# Reshaping a nanobody against a VRR-NUC domain

A tyrosine on a beta strand sits in the middle of this site on a VRR-NUC domain-containing protein, with a helix on either side and a greasy patch nearby. The binder is a 124-residue nanobody, numbered sequentially rather than by an antibody scheme. All structures and binding changes here are computed predictions, unconfirmed by measurement.

Target: MQNLSEHKHAILFANWLRENNYTFHHSPNETFTKFHNVRRKNTLEGVSKGFPDYCIILKRGSLLFIELKKERGKKGGLNGSKISPEQDNWISQLGNLDNVGAYFAHGFEEAKRIVMECENL

Starting binder: EVQLVESGGGLVQPGGSLRLSCAASGRTSGIKIMGWYRQAPGKGRELVAGILTGFGTTGYADSVKGRFTISRDNAKNTLYLQMNSLRPEDTAVYYCAFGQYFPSISNEEAYKYWGQGTLVTVSS

This is the structural model for those sequences.
Amino acid sequence: MQNLSEHKHAILFANWLRENNYTFHHSPNETFTKFHNVRRKNTLEGVSKGFPDYCIILKRGSLLFIELKKERGKKGGLNGSKISPEQDNWISQLGNLDNVGAYFAHGFEEAKRIVMECENL
Amino acid sequence: EVQLVESGGGLVQPGGSLRLSCAASGRTSGIKIMGWYRQAPGKGRELVAGILTGFGTTGYADSVKGRFTISRDNAKNTLYLQMNSLRPEDTAVYYCAFGQYFPSISNEEAYKYWGQGTLVTVSS
């Protein structure tokens, strides 16, 4: 379940992407359910853990994946945010593909900055 | 933790060439940017060249464009700087640096890990 601060930043980021005419998709977080048969069905159909939240087609003609995390704490720490091994693996593998970027972004401003930096390459 | 060790520096005549190497060890899988900085006596540290993983984009300081080439090996554990047509003003300590967070070759704050440096002297 996404906390309130992360949800707010996700809305801000999506609005910014729309306002700037980006083609993007926000993959839903893995569905948390107590229903065993639903979890088993998802696994059997190939739903995997840790896929990045956002897939963005950059105007320069490349792909960018962003995993949105909580905004950093006042001292620059993770502020209780955790990176799962599955998230780390996806970001690492995607970021090693030709013409693909993949990054963790802590909050809306960091996500926006990453998009802008990637466009100016 | 990533540790970086530079090699390949030395004394060379103007117009000559050198190839710098940067060997990386430790946990390199999350590295997003790699770069070479240099610091001449009495001057601040400046970016020479940088490269992004994935996108493969390179960037160069204007003073070295066309003369220097940044590259990395297939294993992605070694970064190189081929320096051709060397000039006396290229004399500096050269540092390699790696970073994890931003796709910004020119932002020094994005580079988290730094080597100890290797001296390049270009002199008649």
């Amino acid at each position: 379940m996404q906390n309130l601060s992360e949800h707010k930043h996700a809305i801000l980021f999506a609005n910014w992407l729309r306002e700037n005419n980006y083609t993007f998709h926000h993959s839903p977080n893995e569905t948390f359910t107590k229903f065993h048969n639903v979890r088993r069905k998802n696994t059997l159909e190939g739903v995997s853990k840790g896929f990045p939240d956002y897939c963005i087609i950059l105007k320069r003609g490349s792909l960018l994946f962003i995993e949105l995390k909580k905004e950093r704490g006042k001292k620059g720490g993770l502020n209780g945010s955790k990176i799962s091994p599955e998230q780390d693996n996806w970001i690492s593998q995607l970021g090693n593909l030709d013409n693909v970027g993949a990054y963790f972004a802590h909050g809306f401003e960091e996500a926006k900055r990453i998009v802008m930096e990637c466009e100016n390459l | 933790e990533v540790q970086l060790v530079e090699s390949g520096g030395g004394l060379v005549q103007p117009g000559g060439s050198l190839r710098l190497s940067c060997a990386a060890s430790g946990r390199t899988s999350g590295i997003k940017i790699m770069g070479w900085y240099r610091q001449a006596p009495g001057k601040g540290r400046e970016l020479v060249a940088g490269i992004l993983t994935g996108f493969g984009t390179t960037g160069y300081a204007d003073s070295v464009k066309g003369r220097f080439t940044i590259s990395r090996d297939n294993a992605k554990n070694t970064l190189y700087l081929q320096m051709n047509s060397l000039r006396p003003e290229d004399t500096a300590v050269y540092y390699c640096a790696f970073g994890q967070y931003f796709p910004s070759i020119s932002n020094e704050e994005a580079y988290k890990y730094w080597g100890q440096g290797t001296l390049v002297t270009v002199s008649s």

At the outset, the binder's Lys32, in CDR1, lies against that tyrosine, target Tyr103. In CDR2, Phe55 nestles among target Leu58, Val100, Cys118 and Leu121. In CDR3, Phe102 and Pro103 rest on the helix bearing target Ile114. Each trial makes swaps in the current lead, initially this design.

## Trial 1: serine 29 to threonine, phenylalanine 102 to histidine

For this variant, binding probably deteriorates. Binder Ser29 only grazes target Ser92, while Phe102 lies against target Glu110, Arg113 and Ile114. The smaller, more polar histidine may cover that helix less well, but the variant has no reliable pose, and either swap could be responsible.

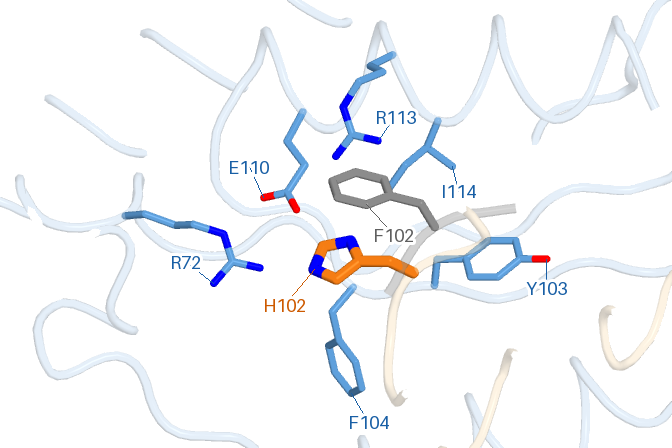
Phenylalanine 102 to histidine near target Glu110, Arg113 and Ile114, with the old side chain gray, the new one orange and target residues blue. Dashes in these pictures mark polar contacts in a single prediction; the discussion ignores those that don't recur across predictions.

## Trial 2: phenylalanine 102 to tyrosine, serine 104 to tyrosine

Under these swaps, predicted affinity moves upward, and the variant becomes the current lead. The binder settles into a shifted pose. Its Tyr102 leaves the helix for target Leu78, Phe104 and His106, hydrogen bonding to His106 and the Leu78 backbone. Binder position 104, which merely brushed target Glu117, takes over the helix, packing against Arg113 and Ile114 and hydrogen bonding to Glu110 and Arg113.

Binder Tyr101 also gains a backbone hydrogen bond with target Phe104, while Pro103 loses touch with target Glu117 and Cys118. A ring tipped with a hydroxyl seems to suit these partly greasy, partly polar surfaces, though the two swaps share the credit.

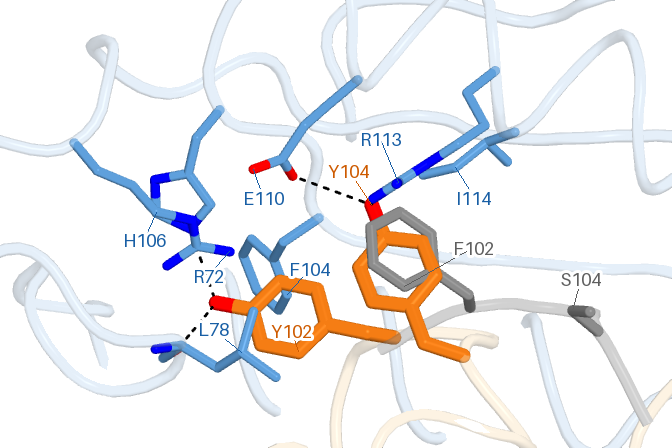
The swaps to tyrosine at 102 and 104, with target Leu78, Phe104, His106, Glu110 and Arg113.

## Trial 3: glycine 30 to arginine, tyrosine 104 to isoleucine

Together, these push predicted binding sharply downward, and no dependable pose emerges. Isoleucine cannot make binder Tyr104's hydrogen bonds to target Glu110 and Arg113. Arginine also adds bulk in CDR1, where Gly30 skims target Ser92.

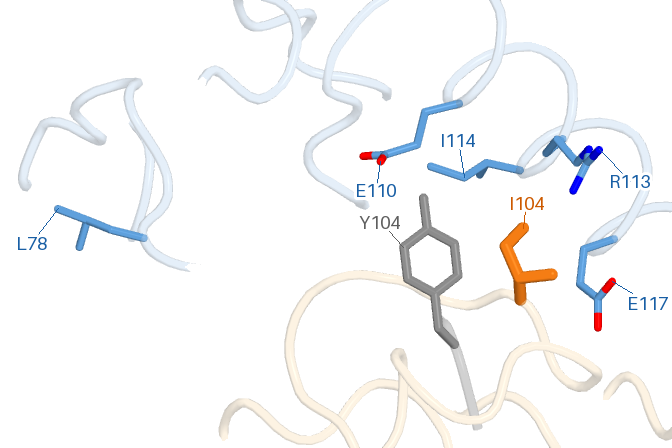
Tyrosine 104 to isoleucine beside target Glu110, Arg113 and Ile114.

## Trial 4: glutamine 100 to glutamate

The predicted effect on binding is an improvement, and the swap joins the current lead. Neither side chain at this CDR3 position touches the target steadily. A backbone hydrogen bond between binder Gly54 and target Asn99, present at the start, returns, but the contacts do not explain why the added charge helps.

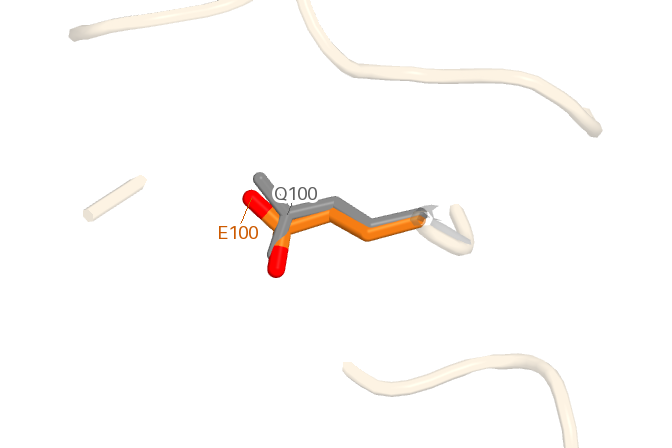
Glutamine 100 to glutamate, with no target residue close enough to draw.

## Trial 5: glycine 54 to isoleucine, tyrosine 102 to lysine

After these swaps, the binder likely binds far more loosely. Binder Gly54 lies backbone to backbone with target Asn99, where a branched side chain may not fit. Lysine removes the ring that meets target Phe104 and His106. With no trustworthy pose, both explanations are tentative.

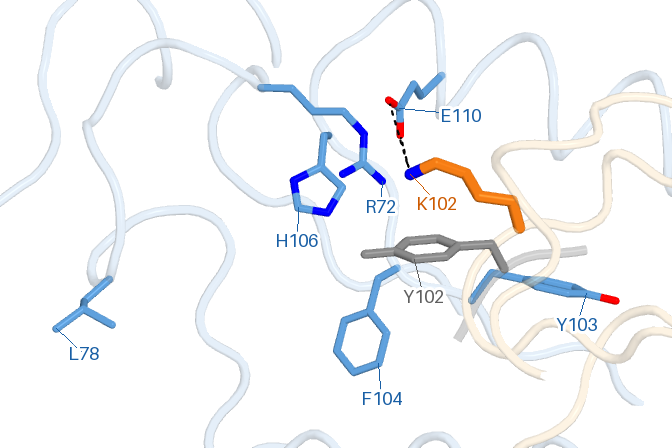
Tyrosine 102 to lysine near target Leu78, Phe104 and His106.

## Trial 6: tyrosine 102 to phenylalanine, tyrosine 104 to serine

The predicted result is a large loss relative to the current lead, with the binder's placement uncertain. Restoring these starting residues removes the hydroxyl that bonds to target His106 and the ring that covers target Arg113 and Ile114. This supports the value of the tyrosines as a pair.

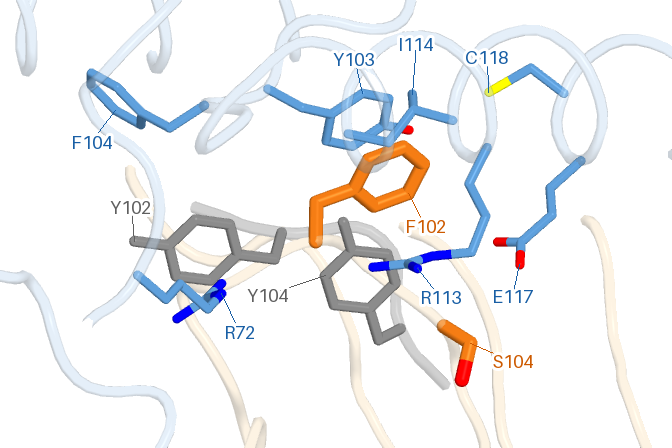
The swaps to Phe102 and Ser104, laid onto the earlier pose, near target Phe104, Arg113 and Ile114.

## Trial 7: arginine 27 to glutamine, tyrosine 104 to aspartate

For this variant, binding probably deteriorates greatly, and no convincing pose is found. In the current lead, Arg27 of CDR1 forms a salt bridge with target Asp88 and a hydrogen bond with Ser92. Neutral glutamine cannot keep that bridge. Aspartate gives up the ring at 104 and may be repelled by target Glu110.

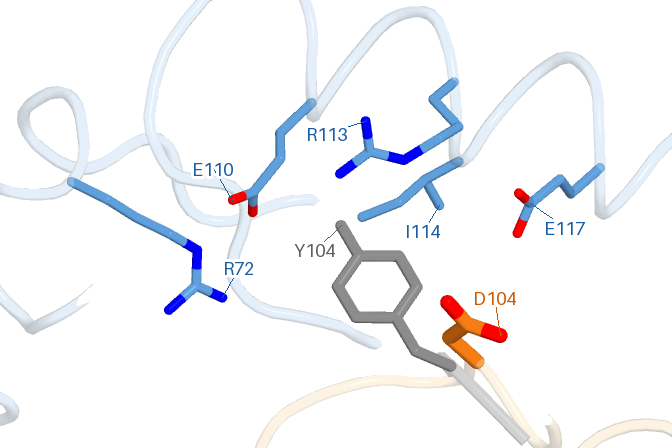
Tyrosine 104 to aspartate, laid onto the earlier pose, near target Glu110, Arg113 and Glu117.

## Trial 8: glycine 30 to asparagine, glycine 54 to histidine

Under these swaps, predicted affinity moves far downward. New contacts do form: binder Asn30 hydrogen bonds to target Asp88 and Ser92, and His54 leans on target Val100 and Gly101. However, position 54 loses its backbone bond to target Asn99, Arg27 lets go of target Ser92, and Phe55 leaves target Tyr103. The added side chains may cost more in disturbed fit than their contacts repay.

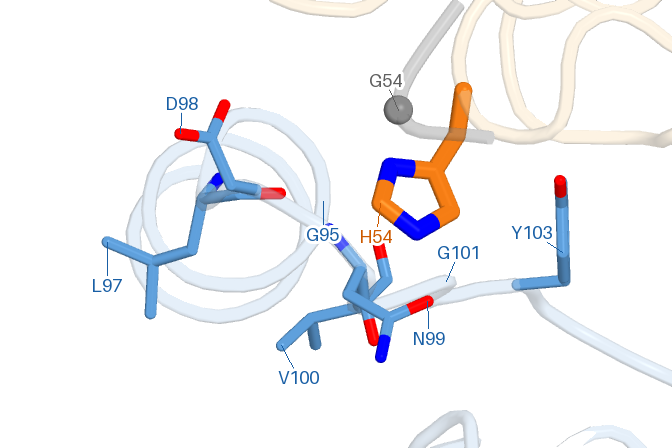
Glycine 54 to histidine beside target Asn99, Val100 and Gly101.

## Trial 9: arginine 27 to serine, lysine 32 to tryptophan

This pair pushes predicted binding steeply downward and leaves the pose unresolved. Serine cannot form the salt bridge to target Asp88. Binder Lys32 hydrogen bonds to the backbone of target Ile91 and Ala102, a spot that bulky tryptophan may be unable to enter.

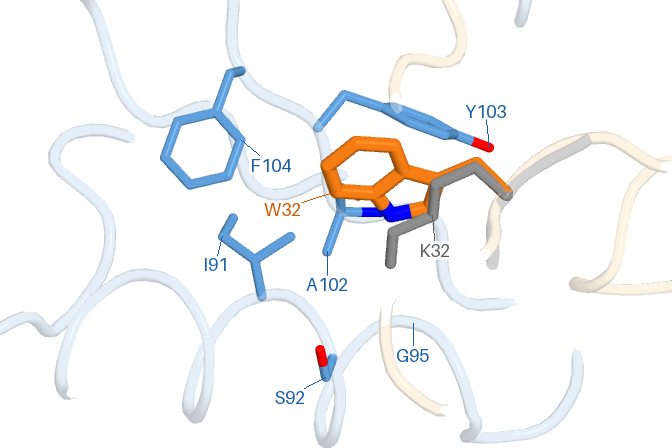
Lysine 32 to tryptophan, laid onto the earlier pose, near target Ile91, Ala102 and Tyr103.

## Trial 10: proline 103 to aspartate

The predicted effect is a large reduction in binding, with no credible pose. Binder Pro103 rests against target Tyr103 and Ile114. Aspartate puts a charge on that greasy surface and removes a ring that probably helps hold CDR3 in shape.

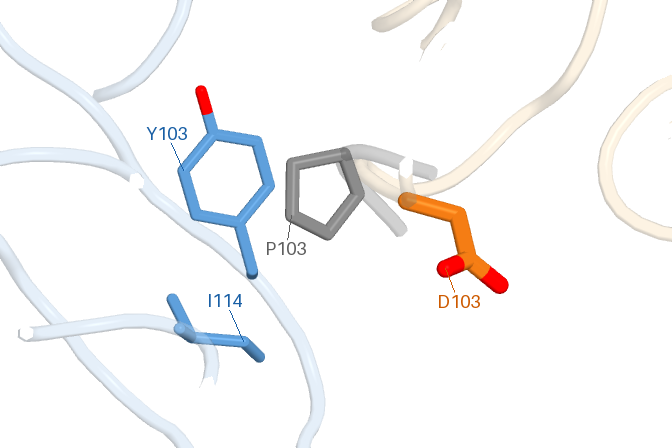
Proline 103 to aspartate, laid onto the earlier pose, beside target Tyr103 and Ile114.

## Trial 11: tyrosine 101 to methionine, tyrosine 104 to arginine

After these swaps, the binder likely binds much more weakly, and it cannot be placed with confidence. Binder Tyr101 lies against target Ile83, Asp88 and Phe104, which flexible methionine may cover poorly. Arginine at 104 brings a positive charge toward target Arg113.

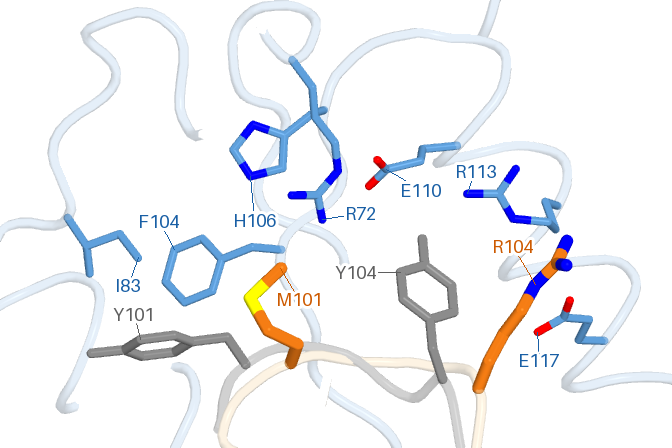
The swaps to Met101 and Arg104, laid onto the earlier pose, with target Ile83, Phe104, Glu110 and Arg113.

## Trial 12: serine 29 to alanine, lysine 32 to glutamine

The predicted result is a gain over the current lead, and both swaps carry forward. Binder position 29 trades a backbone hydrogen bond to target Asn96 for a light touch. Gln32 keeps lysine's bonds to the backbone of target Ile91 and Ala102, and still lies against Tyr103. Elsewhere, binder Glu109 gains a bond to the backbone of target Leu78. A neutral amide may be cheaper to bury than a charge, but neither swap is tested alone.

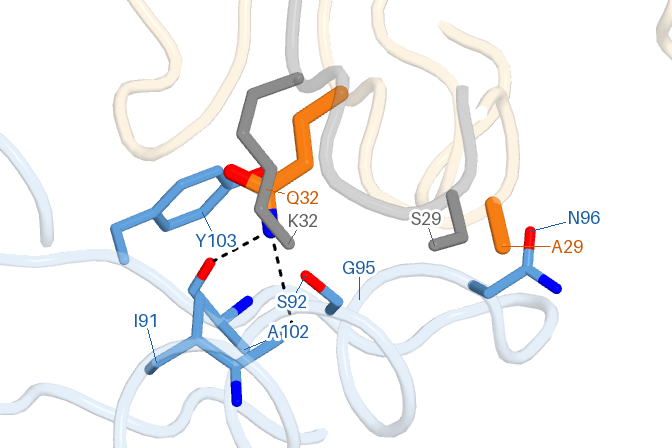
The swaps to Gln32 and Ala29, with target Ile91, Ser92, Asn96, Ala102 and Tyr103.

## Trial 13: arginine 27 to lysine, tyrosine 101 to isoleucine

For this variant, binding probably deteriorates severely, and the pose is uncertain. Lysine keeps the charge but may not span target Asp88 and Ser92 as arginine does. Isoleucine lacks both the ring of binder Tyr101 and its hydroxyl, which now hydrogen bonds to Asp88.

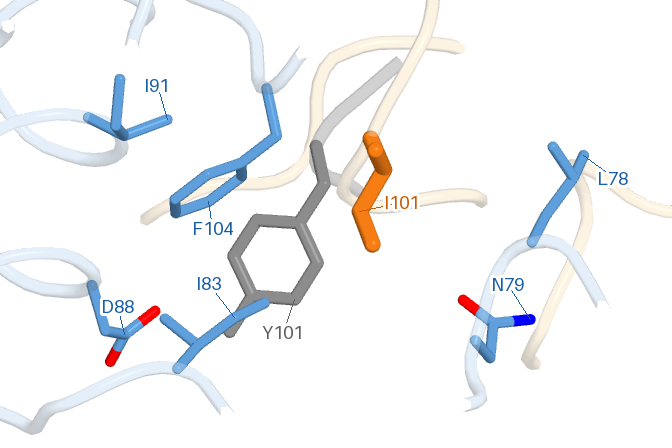
Tyrosine 101 to isoleucine, laid onto the earlier pose, near target Ile83, Asp88 and Phe104.

## Trial 14: glutamine 32 to lysine, tyrosine 104 to leucine

Under these swaps, predicted affinity falls a long way, with no reliable pose. Earlier leads accommodate Lys32, so suspicion falls more on leucine, which offers greasy bulk but no hydrogen bonds to target Glu110 and Arg113.

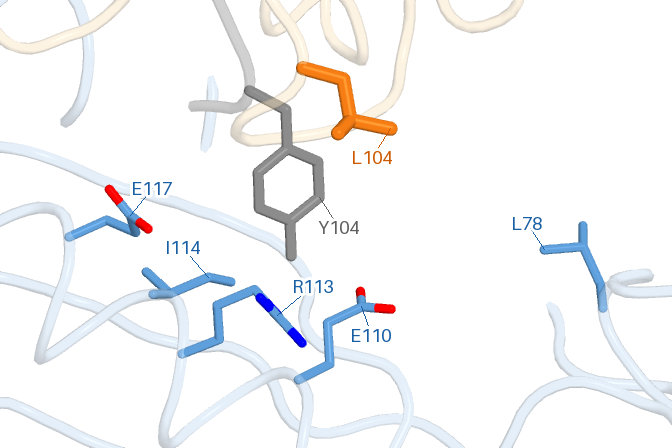
Tyrosine 104 to leucine beside target Leu78, Glu110, Arg113 and Ile114.

## Trial 15: tyrosine 104 to arginine

This swap pushes predicted binding far downward, and no settled pose remains. Here position 104 is isolated. Arginine could pair with target Glu110, but that evidently does not replace a ring lying across target Leu78, Arg113 and Ile114.

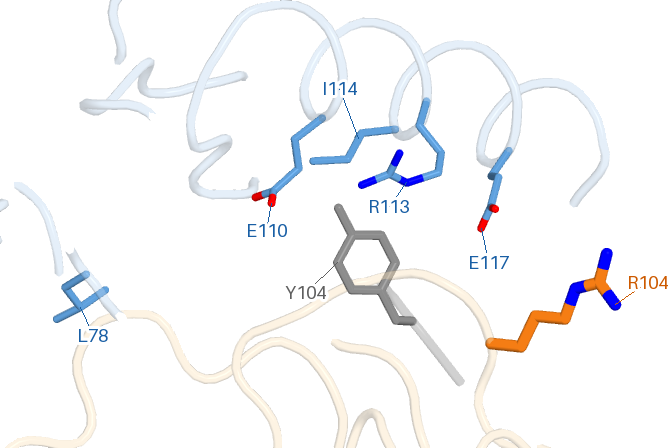
Tyrosine 104 to arginine near target Leu78, Glu110, Arg113 and Ile114.

## Trial 16: tyrosine 102 to phenylalanine, tyrosine 104 to serine

The predicted effect of this pair, now on a newer lead, is a large reduction. The binder shifts: Phe102 moves to target Ile114, Glu117 and Cys118, and Ser104 finds no lasting partner. Binder Ala29 and Gln32 pick up contacts, but Arg27 loses target Asp88 and Ser92, and Gln32 loses target Ala102. The tyrosines thus appear to position even CDR1.

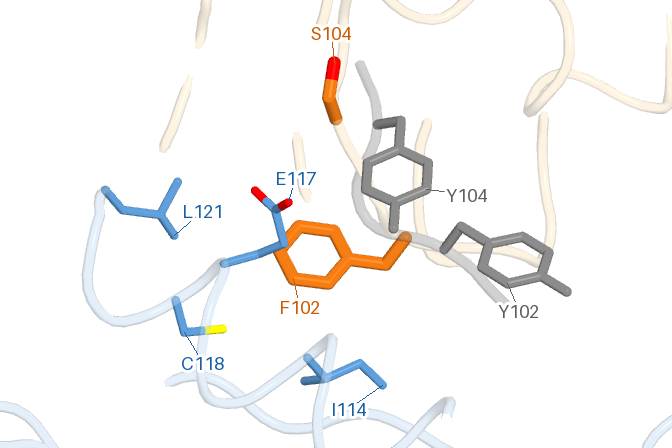
The swaps to Phe102 and Ser104, with the old binder laid onto the new pose, near target Ile114, Glu117 and Cys118.

## Trial 17: proline 103 to isoleucine

After this swap, the binder likely binds far more loosely and has no dependable pose. Isoleucine is hydrophobic enough for target Tyr103 and Ile114, yet fares poorly, as aspartate does. Proline's compact shape or backbone constraint is therefore probably what counts.

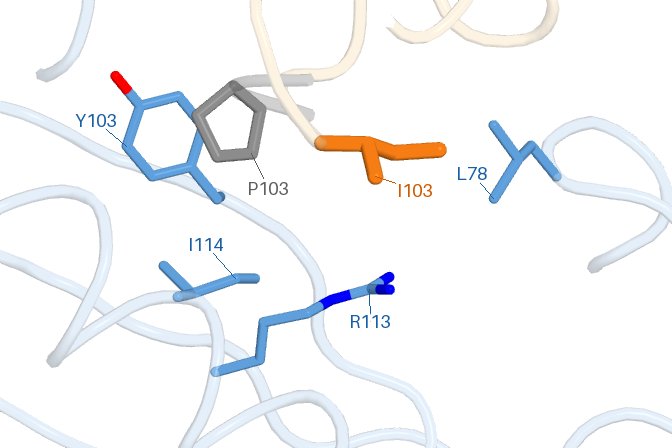
Proline 103 to isoleucine, laid onto the earlier pose, beside target Tyr103 and Ile114.

## Trial 18: arginine 27 to alanine, alanine 29 to glycine

The predicted result is a heavy loss relative to the current lead, with the pose in doubt. Alanine cannot make Arg27's bonds to target Asp88 and Ser92. Binder Ala29 only brushes target Ser92 and Asn96, though glycine could loosen CDR1.

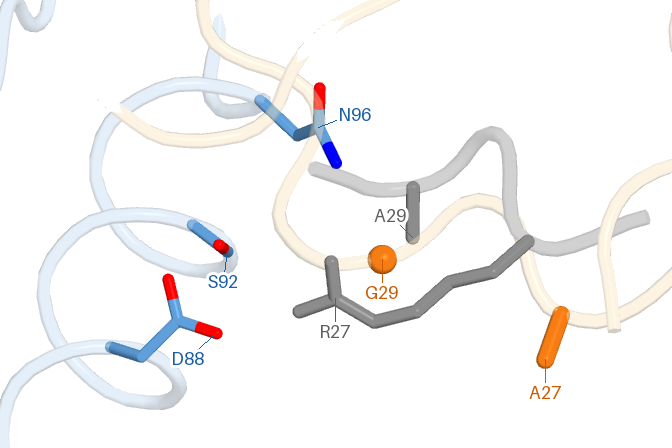
The swaps to Ala27 and Gly29, with target Asp88, Ser92 and Asn96.

## What this target wants

The best design comes from trial 12 and carries Ala29, Gln32, Glu100, Tyr102 and Tyr104. It is predicted to bind far better than the start, with moderate confidence in its modelled interface.

Final binder: EVQLVESGGGLVQPGGSLRLSCAASGRTAGIQIMGWYRQAPGKGRELVAGILTGFGTTGYADSVKGRFTISRDNAKNTLYLQMNSLRPEDTAVYYCAFGEYYPYISNEEAYKYWGQGTLVTVSS

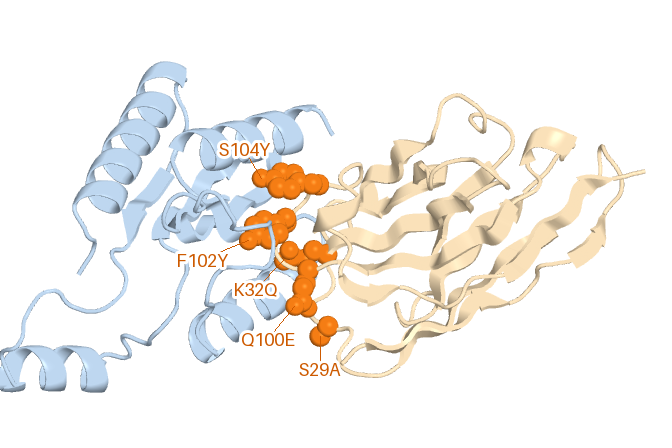
The final complex, with the target pale blue, the binder pale orange and side chains that differ from the start as orange spheres.

The predictions favor an aromatic CDR3. Binder Tyr101 meets target Asp88 and Phe104, Tyr102 meets Leu78 and His106, and Tyr104 meets Glu110 and Arg113, each combining packing with hydrogen bonding. Among them, Pro103 fits against target Tyr103 and Ile114. Glutamate is preferred to glutamine at 100, for reasons that remain unclear.

In CDR1, the favored design has arginine at 27 for target Asp88 and a slender hydrogen-bond donor at 32 for the backbone of target Ile91 and Ala102. In CDR2, Gly54 allows a close approach to target Asn99, while Phe55, never varied, fills the greasy patch around target Leu58 and Leu121.

The clearest things to avoid are replacing Pro103 and putting arginine at 104. The predictions also disfavor other non-aromatic residues at 101, 102 or 104, losing Arg27, and adding side chains at 30 or 54, although that evidence comes from paired swaps and is less certain.